Varying a nanobody against an HxlR-type helix-turn-helix protein

The nanobody covered a surface of its target, an HTH hxlR-type domain-containing protein, that was built from helices, strands and a protruding loop. The helical part was rich in arginine and lysine, the strands presented hydrophobic side chains among polar ones, and the loop offered an isoleucine and two prolines.

Target sequence: MFVSECYAENVIVLLSKKWSLTVLAHLHEKKVLRFNELIRNIGIISPKSLSQRLKELISMGIVAKQQYNEIPPRVEYSLTESGKDLTTIFKDLEAWGKKWGKKSRT

Starting nanobody sequence: EVQLLESGGGLVQPGGSLRLSCAASGFDIEYYIMSWVRQAPGKGPEWVSGIIGYDGSIMYADSVKGRFTISRDNSKNTLYLQMNSLRAEDTAVYYCARYDDTEDEDSRFYRGQGTLVTVSS

Structure prediction before any mutation:
């Protein structure tokens, strides 16, 4: 098997890390969230894990960070255009799962 | 429990310098928005500087920009404020604060007891 030019390799590696897809799903649903809101909404993610995933998602251009210089400062996270396109791929994965996947039983 | 303990205040002449410290316990400052807030006698609180712990961004009030430097040592869980070129109007009690940044409820605000900075000839 040859290793071809895989333009998705880096994003596949990132998406395979714990919490990556969960963070994206919450940002897709809520549109805009703050750091502590992501912690609260996910419920079981540590602040360290969230911080690292957000840094990686921002570095890949999937998540945008907007800082507002108000008192106290406010920071918001959202999906970029690239991130929104990425979440449409999850719809195909869900369709595959409904057709071929196993339900969470047994 | 969340605790913040400020130190390093004192009496200094105009043009002088002081370094404030804030020892935090019960949480990791690396993952919160941390600020210095001051309150001069007879006045309301004034935000001085902040660091967004989970991304490292630093901000200053215009009144202190270029004179004050916020920093931290995450391994010691300690926030610092280096104050240079001090002026009489910098006289205040300085508080270290943690701000829980949420949209859907009143944000929580934690502070210590404060440390007094007096700038006087």
């Amino acid at each position: 098997m040859f290793v071809s030019e895989c333009y998705a390799e880096n994003v596949i590696v990132l998406l395979s890390k714990k919490w990556s897809l969960t963070v994206l799903a919450h940002l897709h649903e809520k549109k805009v969230l703050r750091f502590n809101e992501l912690i609260r909404n996910i419920g079981i993610i540590s602040p360290k894990s969230l911080s690292q995933r957000l840094k990686e998602l921002i570095s890949m251009g999937i998540v945008a960070k907007q800082q507002y210089n108000e008192i106290p400062p406010r920071v918001e996270y959202s999906l970029t255009e690239s991130g929104k396109d990425l979440t449409t791929i999850f719809k195909d994965l869900e369709a595959w799962g409904k057709k071929w996947g196993k339900k969470s039983r047994t | 429990e969340v605790q913040l303990l400020e130190s390093g205040g004192g009496l200094v002449q105009p043009g002088g310098s002081l370094r404030l410290s804030c020892a935090a316990s019960g949480f990791d400052i690396e993952y919160y928005i941390m600020s210095w807030v001051r309150q001069a006698p007879g006045k309301g609180p004034e935000w001085v500087s902040g660091i967004i712990g989970y991304d490292g961004s630093i901000m200053y009030a215009d009144s202190v920009k270029g004179r004050f430097t916020i920093s931290r040592d995450n391994s010691k869980n300690t926030l610092y404020l280096q104050m240079n070129s001090l002026r009489a109007e910098d006289t205040a009690v300085y508080y270290c604060a943690r701000y829980d940044d949420t949209e859907d409820e009143d944000s929580r605000f934690y502070r210590g007891q404060g440390t007094l900075v007096t700038v006087s000839s």

Nothing was measured at the bench, and all structures and outcomes were computed predictions. Residues were numbered sequentially along each chain, without an antibody numbering scheme.

In the starting model, CDR1 reached a target helix, CDR2 lay across the strands, and CDR3 met a charged patch formed by the target's R34, N36, E37 and R40. Each step applied a set of edits to the working design, meaning the best variant so far, and was judged against it.

The first step was T102→D + D104→L, both in CDR3. T102 had made a backbone hydrogen bond to the target's R34 and rested against its R40, with which D104 formed a salt bridge. The variant was level with the working design by the score and was not kept. D102 took over the salt bridge and L104 lay against the same arginine, but D102 also sat near the target's acidic E37. Moving the negative charge probably preserved an attraction while adding some repulsion.

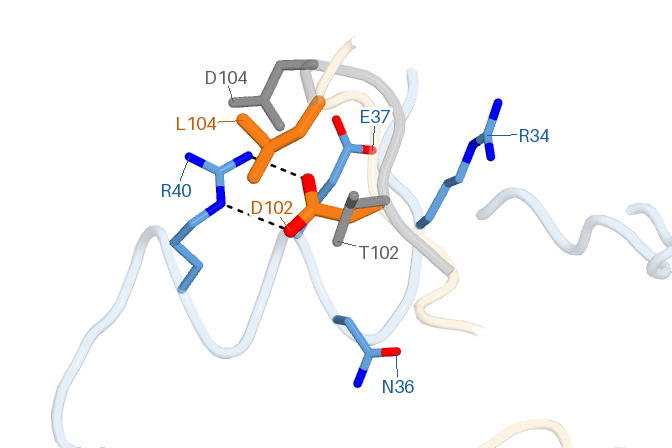
T102→D + D104→L, with the old side chains in gray, the new ones in orange, and the target's R34, N36, E37 and R40 in blue. Only one of the repeated predictions is pictured each time, with dashes for its possible hydrogen bonds; some don't hold up in repeat predictions, and the text doesn't count them.

Next came I33→L + D55→N + Y99→N. I33 and Y99 had touched the target's P73 and P72, respectively, while D55 paired with its K65. By the score this variant was inferior. It could not be placed reliably on the target, so its contacts were unknown. Aromatic rings pack well against proline, which made the loss of Y99 one plausible cause and the loss of the charge pair another.

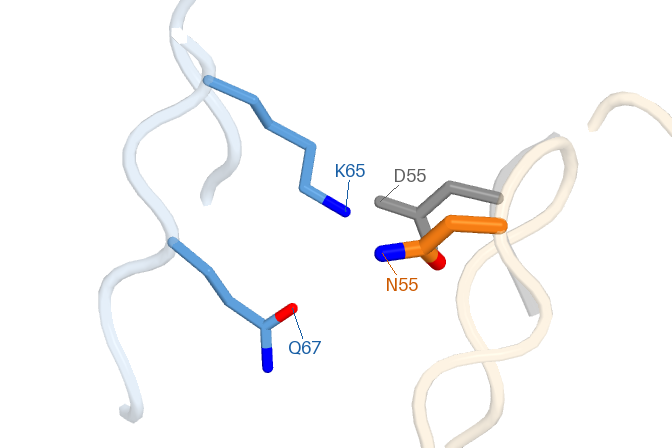
D55→N, overlaid on the working design's pose, beside the target's K65 and Q67.

The third step, Y54→V + Y99→L, exchanged two tyrosines for aliphatic residues. In CDR2, Y54 had packed against the target's F35 and Y77 and made a backbone hydrogen bond to its S51, while Y99 in CDR3 covered target P72. The result was inferior by the score, with no dependable model of the complex. Hydrophobic character alone apparently could not replace a broad ring at one or both sites.

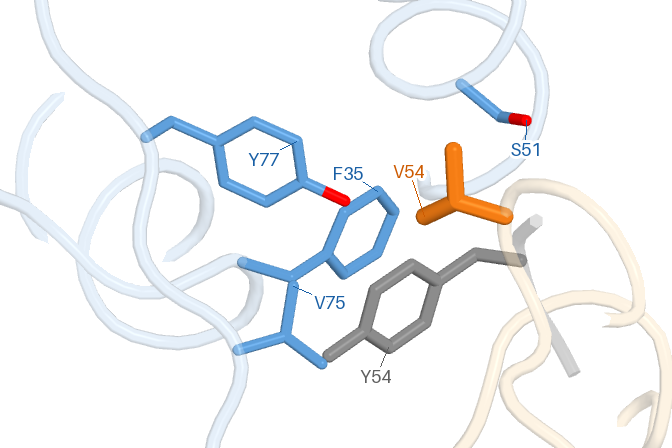
Y54→V among the target's F35, S51, V75 and Y77.

In M59→Y + E105→P, the CDR2 methionine had contacted the target's Q67, N69 and P73, whereas E105 had no lasting partner on the target. The score was essentially unchanged, and the starting design stayed. Y59 hydrogen-bonded to target Q67 and still touched P73, but the binder's I52 and W47 lost their respective contacts with those residues. The gains and losses may have cancelled.

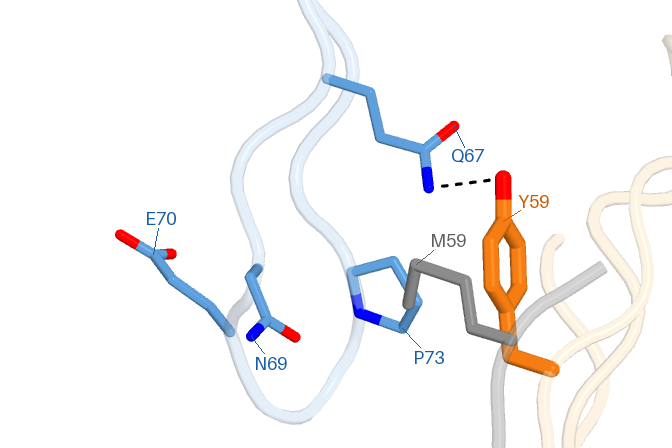
M59→Y near the target's Q67, N69, E70 and P73.

The fifth step combined Y31→T + I33→L + Y99→R. Y31 of CDR1 had lain along the target's helical P47, K48 and S51, and the other two residues had met the loop prolines. This combination proved inferior by the score and gave no trustworthy binding geometry. Threonine probably covered too little of the helix, and arginine brought positive charge toward an already basic target, although neither effect was isolated.

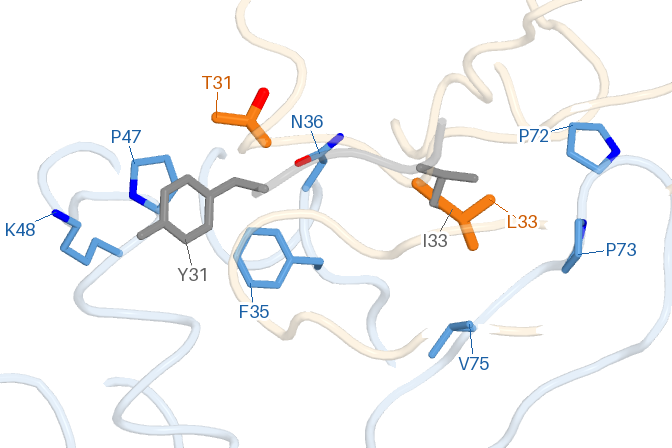
Y31→T + I33→L with target residues including P47, K48, P72 and P73.

Y31→I + D55→Q + S57→R altered the same helix-facing tyrosine, the aspartate paired with target K65, and a serine that only grazed target K65 and Q67. The score marked the variant as inferior, and its placement was uncertain. Removing an acid and adding a base beside a lysine could have been unfavorable, as could losing the ring at position 31.

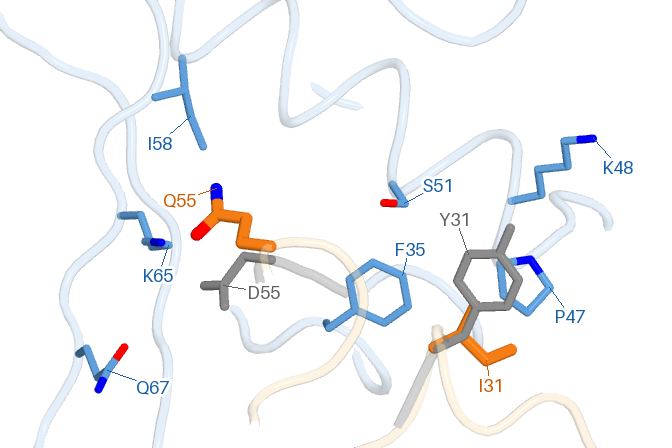
Y31→I + D55→Q, overlaid on the working design's pose, with the target's P47, K48, S51, K65 and Q67.

The seventh step was I52→V + E103→R. I52 had spanned the target's Q67, P73 and V75, while E103 touched target R34 and lay close to the like charge of E37. The two designs were comparable by the score, so these edits were dropped. R103 formed a salt bridge with target E37 and a hydrogen bond to the backbone of target V32, but now faced the positive R34. The shorter V52 retained only target V75. With an acid and a base side by side on the target, either charge at position 103 seemed to carry a cost.

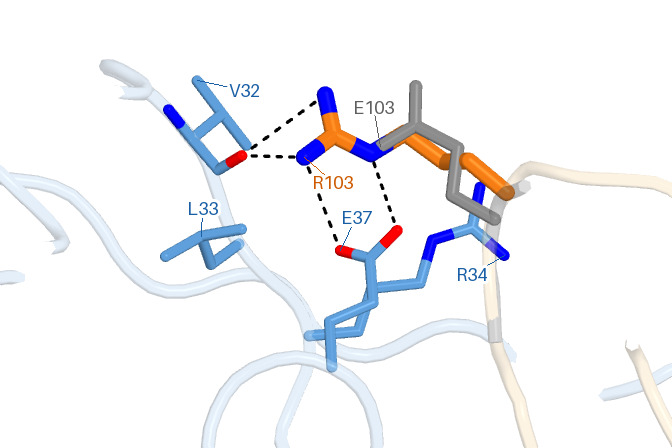
E103→R beside the target's V32, L33, R34 and E37.

D55→I + T102→Y replaced the salt-bridge partner of target K65 and the threonine that met target R34 and R40. This variant was superior by the score and became the working design. I55 packed against the lysine, and Y102 kept the backbone hydrogen bond while spreading over the target's N36, E37 and R40. The binder's D106 gained a salt bridge to that last arginine, although Y54 lost its bond to target S51. Lysine and arginine have long hydrocarbon stems that accept nonpolar neighbors, so better packing was a likely explanation, but the credit could not be divided between the edits.

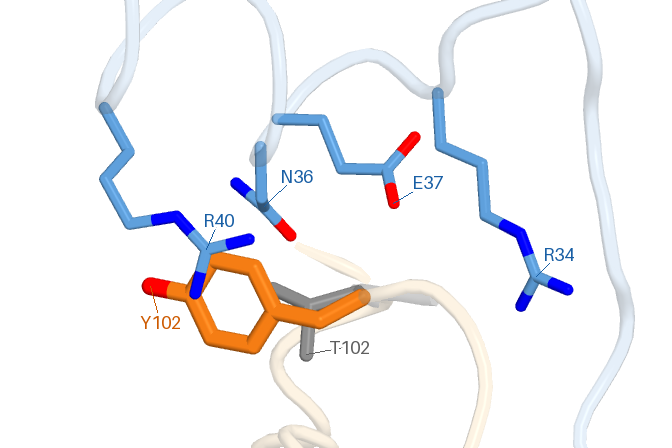
T102→Y with the target's R34, N36, E37 and R40.

The ninth step applied I52→Y + Y102→F. I52 had sat among the target's Q67, P73 and V75, and Y102 had covered the charged patch. The variant was far inferior by the score, and no reliable complex emerged. The edit at 102 removed only a hydroxyl, whereas that at 52 put a large ring in a closely surrounded position, making crowding there the likelier cause.

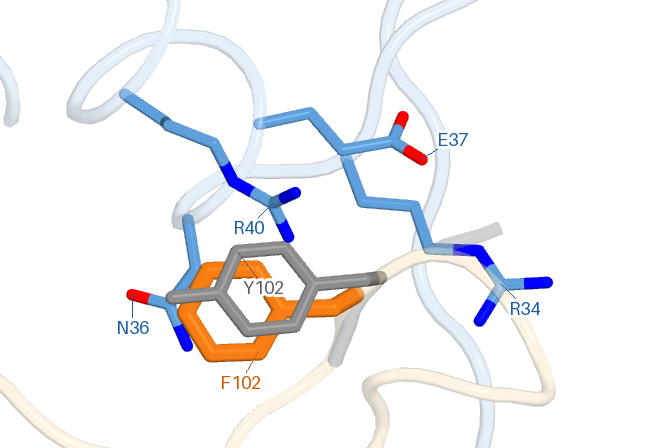
Y102→F beside the target's R34, N36, E37 and R40.

D101→K + E103→I changed two acids in CDR3. D101 had formed a salt bridge with target R34 and a backbone hydrogen bond to target N36. E103 had a backbone hydrogen bond to target E37, despite their like charges. By the score, the outcome was again far inferior, with the binding geometry unresolved. The charge reversal probably turned attraction to the arginine into repulsion, though the isoleucine may have contributed.

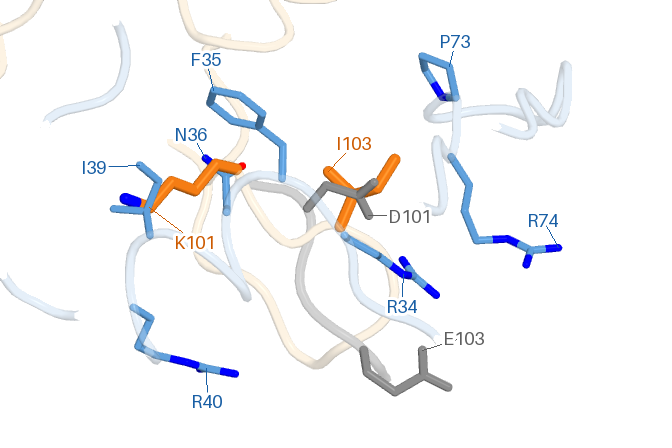
D101→K + E103→I, overlaid on the working design's pose, with target residues including R34, N36, R40 and R74.

The eleventh step was M59→Y + E103→P. M59 now touched the target's N69 and P73, and E103 still lay beside its E37. The pair was superior by the score, and both edits were carried forward. Y59 lay along the target's I71, P72 and P73, while P103 rested against its R34 and E37. Because Y59 had brought no net gain in the fourth step, relief of the repulsion between the glutamates was an attractive explanation, although the accompanying edit and the background differed.

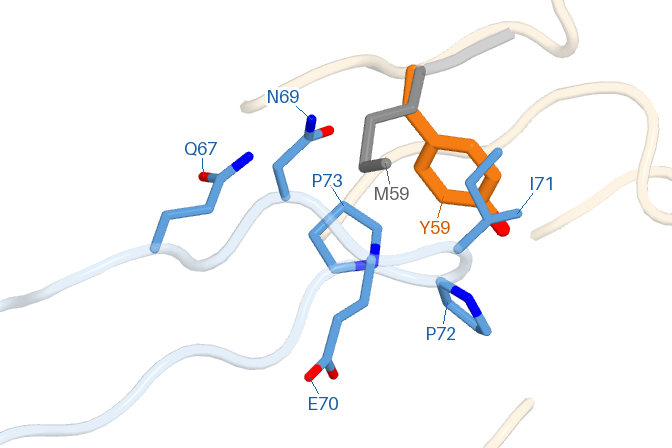
M59→Y alongside target residues including Q67, I71, P72 and P73.

Then came I55→D + Y102→D + D106→N. I55 had packed against the target's K65 and V75, Y102 had covered its N36, E37 and R40, and D106 had paired with that arginine. The variant was inferior by the score. Salt bridges nevertheless formed from D55 to target K65 and from D102 and D104 to target R40. Both of those CDR3 acids also approached target E37, and N106 made no persistent contact. Exposed charge pairs must compete with water, and here they apparently failed to offset the lost packing and added repulsion.

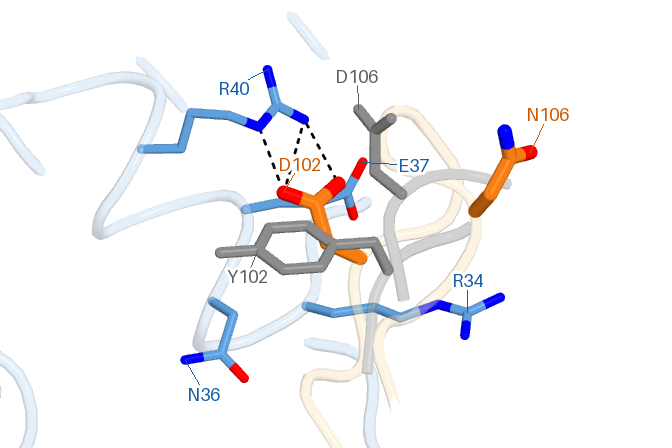
Y102→D + D106→N near the target's R34, N36, E37 and R40.

Y31→F + Y54→F + Y102→F removed the hydroxyls from tyrosines that touched, respectively, the target's helix around P47, its F35 and its charged patch. The score barely moved, and the working design was retained. All three rings kept their packing partners, and F54 also reached the target's V75 and Y77. These positions seemed to depend on the ring much more than on the hydroxyl.

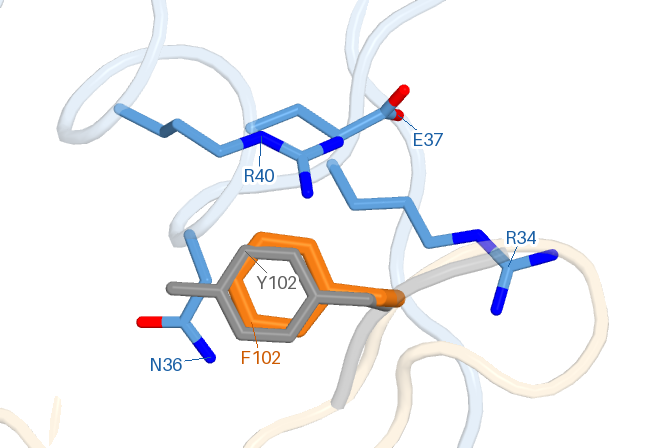
Y102→F shown with the target's R34, N36, E37 and R40.

The fourteenth step introduced two leucines, Y31→L + P103→L. Y31 had contacted the target's P47, K48 and S51, and P103 its R34 and E37. The score placed this variant as far inferior, and the model settled on no convincing arrangement. Leucine may have been a poor substitute for a flat ring against the helix, but a change in the shape of CDR3 was also possible.

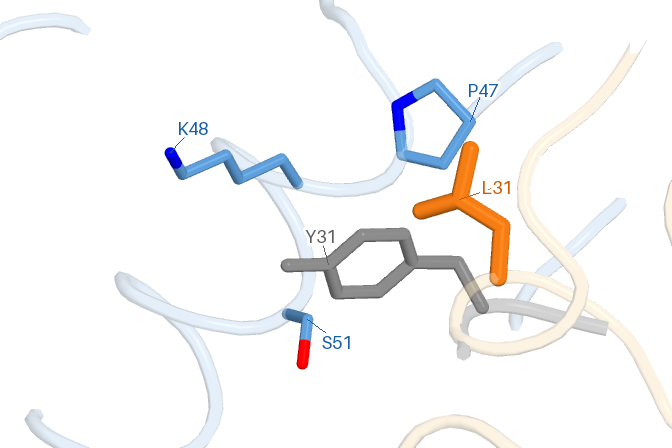
Y31→L, overlaid on the working design's pose, next to the target's P47, K48 and S51.

Y31→A + Y102→F again changed the tyrosines on the target's P47 helix and its charged patch. This variant too was far inferior by the score, and its contacts could not be assigned. Since F102 had been tolerated in the thirteenth step, the likely cause was trimming position 31 to a methyl group.

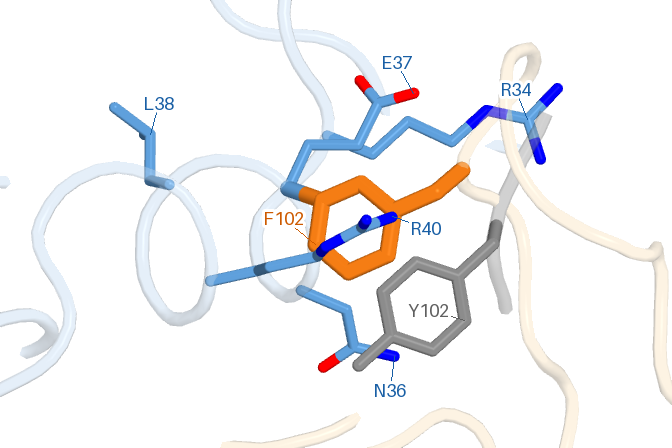
Y102→F with the target's R34, N36, E37, L38 and R40.

The sixteenth step was Y59→M + Y102→F + P103→G. Y59 had lain along the target's proline loop, Y102 on its N36, E37 and R40, and P103 against its R34 and E37. Superior by the score, this variant became the working design. The edited residues touched less than before: M59 kept target P73, F102 kept target N36 and R40, and G103 only brushed target R34. Elsewhere, the binder's I33, I52 and Y54 regained the target's P73, Q67 and Y77, respectively. The local contacts did not explain the gain, though a more flexible CDR3 may have let the other loops settle.

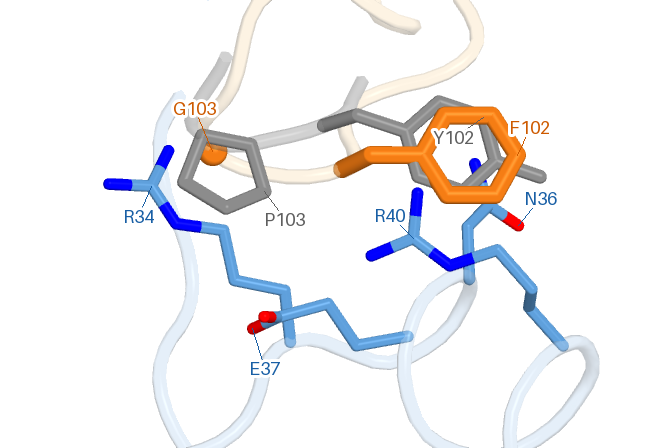
Y102→F + P103→G beside the target's R34, N36, E37 and R40.

D100→E + G103→Q lengthened two CDR3 residues that had only skimmed the target's N36 and R34, respectively. The result was far inferior by the score and lacked a credible bound structure. Such slight contacts could not account for the loss, which suggested that one or both residues helped set the loop's conformation.

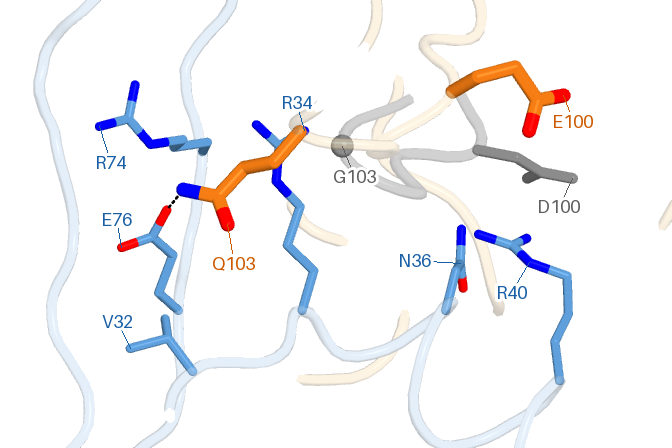
D100→E + G103→Q with target residues including R34, N36, R40 and R74.

The best design overall was that of the sixteenth step, which differed from the start by D55→I + T102→F + E103→G. It was far superior to the start by the score, and its interface was predicted with confidence.

Final nanobody sequence: EVQLLESGGGLVQPGGSLRLSCAASGFDIEYYIMSWVRQAPGKGPEWVSGIIGYIGSIMYADSVKGRFTISRDNSKNTLYLQMNSLRAEDTAVYYCARYDDFGDEDSRFYRGQGTLVTVSS

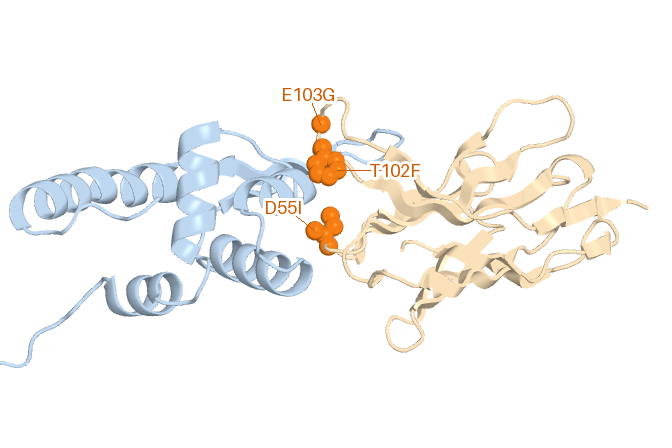
The final complex, with the target in pale blue, the binder in pale orange, and side chains that differ from the start as orange spheres.

The predictions favored aromatic and aliphatic packing on this target, despite its many charges. Tyrosine or phenylalanine suited binder position 31 against the target's P47, K48 and S51, position 54 against its F35, V75 and Y77, and position 102 against its N36 and R40. The binder's I33, W47, M59, Y99 and F109 gathered around the target's proline loop, while isoleucines at 52 and 55 covered the strands. Aspartates served where they met arginines, at 101 with target R34 and at 104 and 106 with target R40. Position 103 fared best as an uncharged glycine or proline.

The predictions disfavored variants that removed the ring at binder position 31, 54 or 99, put a ring at 52, reversed the charge at 101, lengthened 100 and 103 together, or traded packing for more acids near the target's E37. Because the edits always came in groups, these preferences remained inferences, of which the best supported was an aromatic side chain at binder position 31.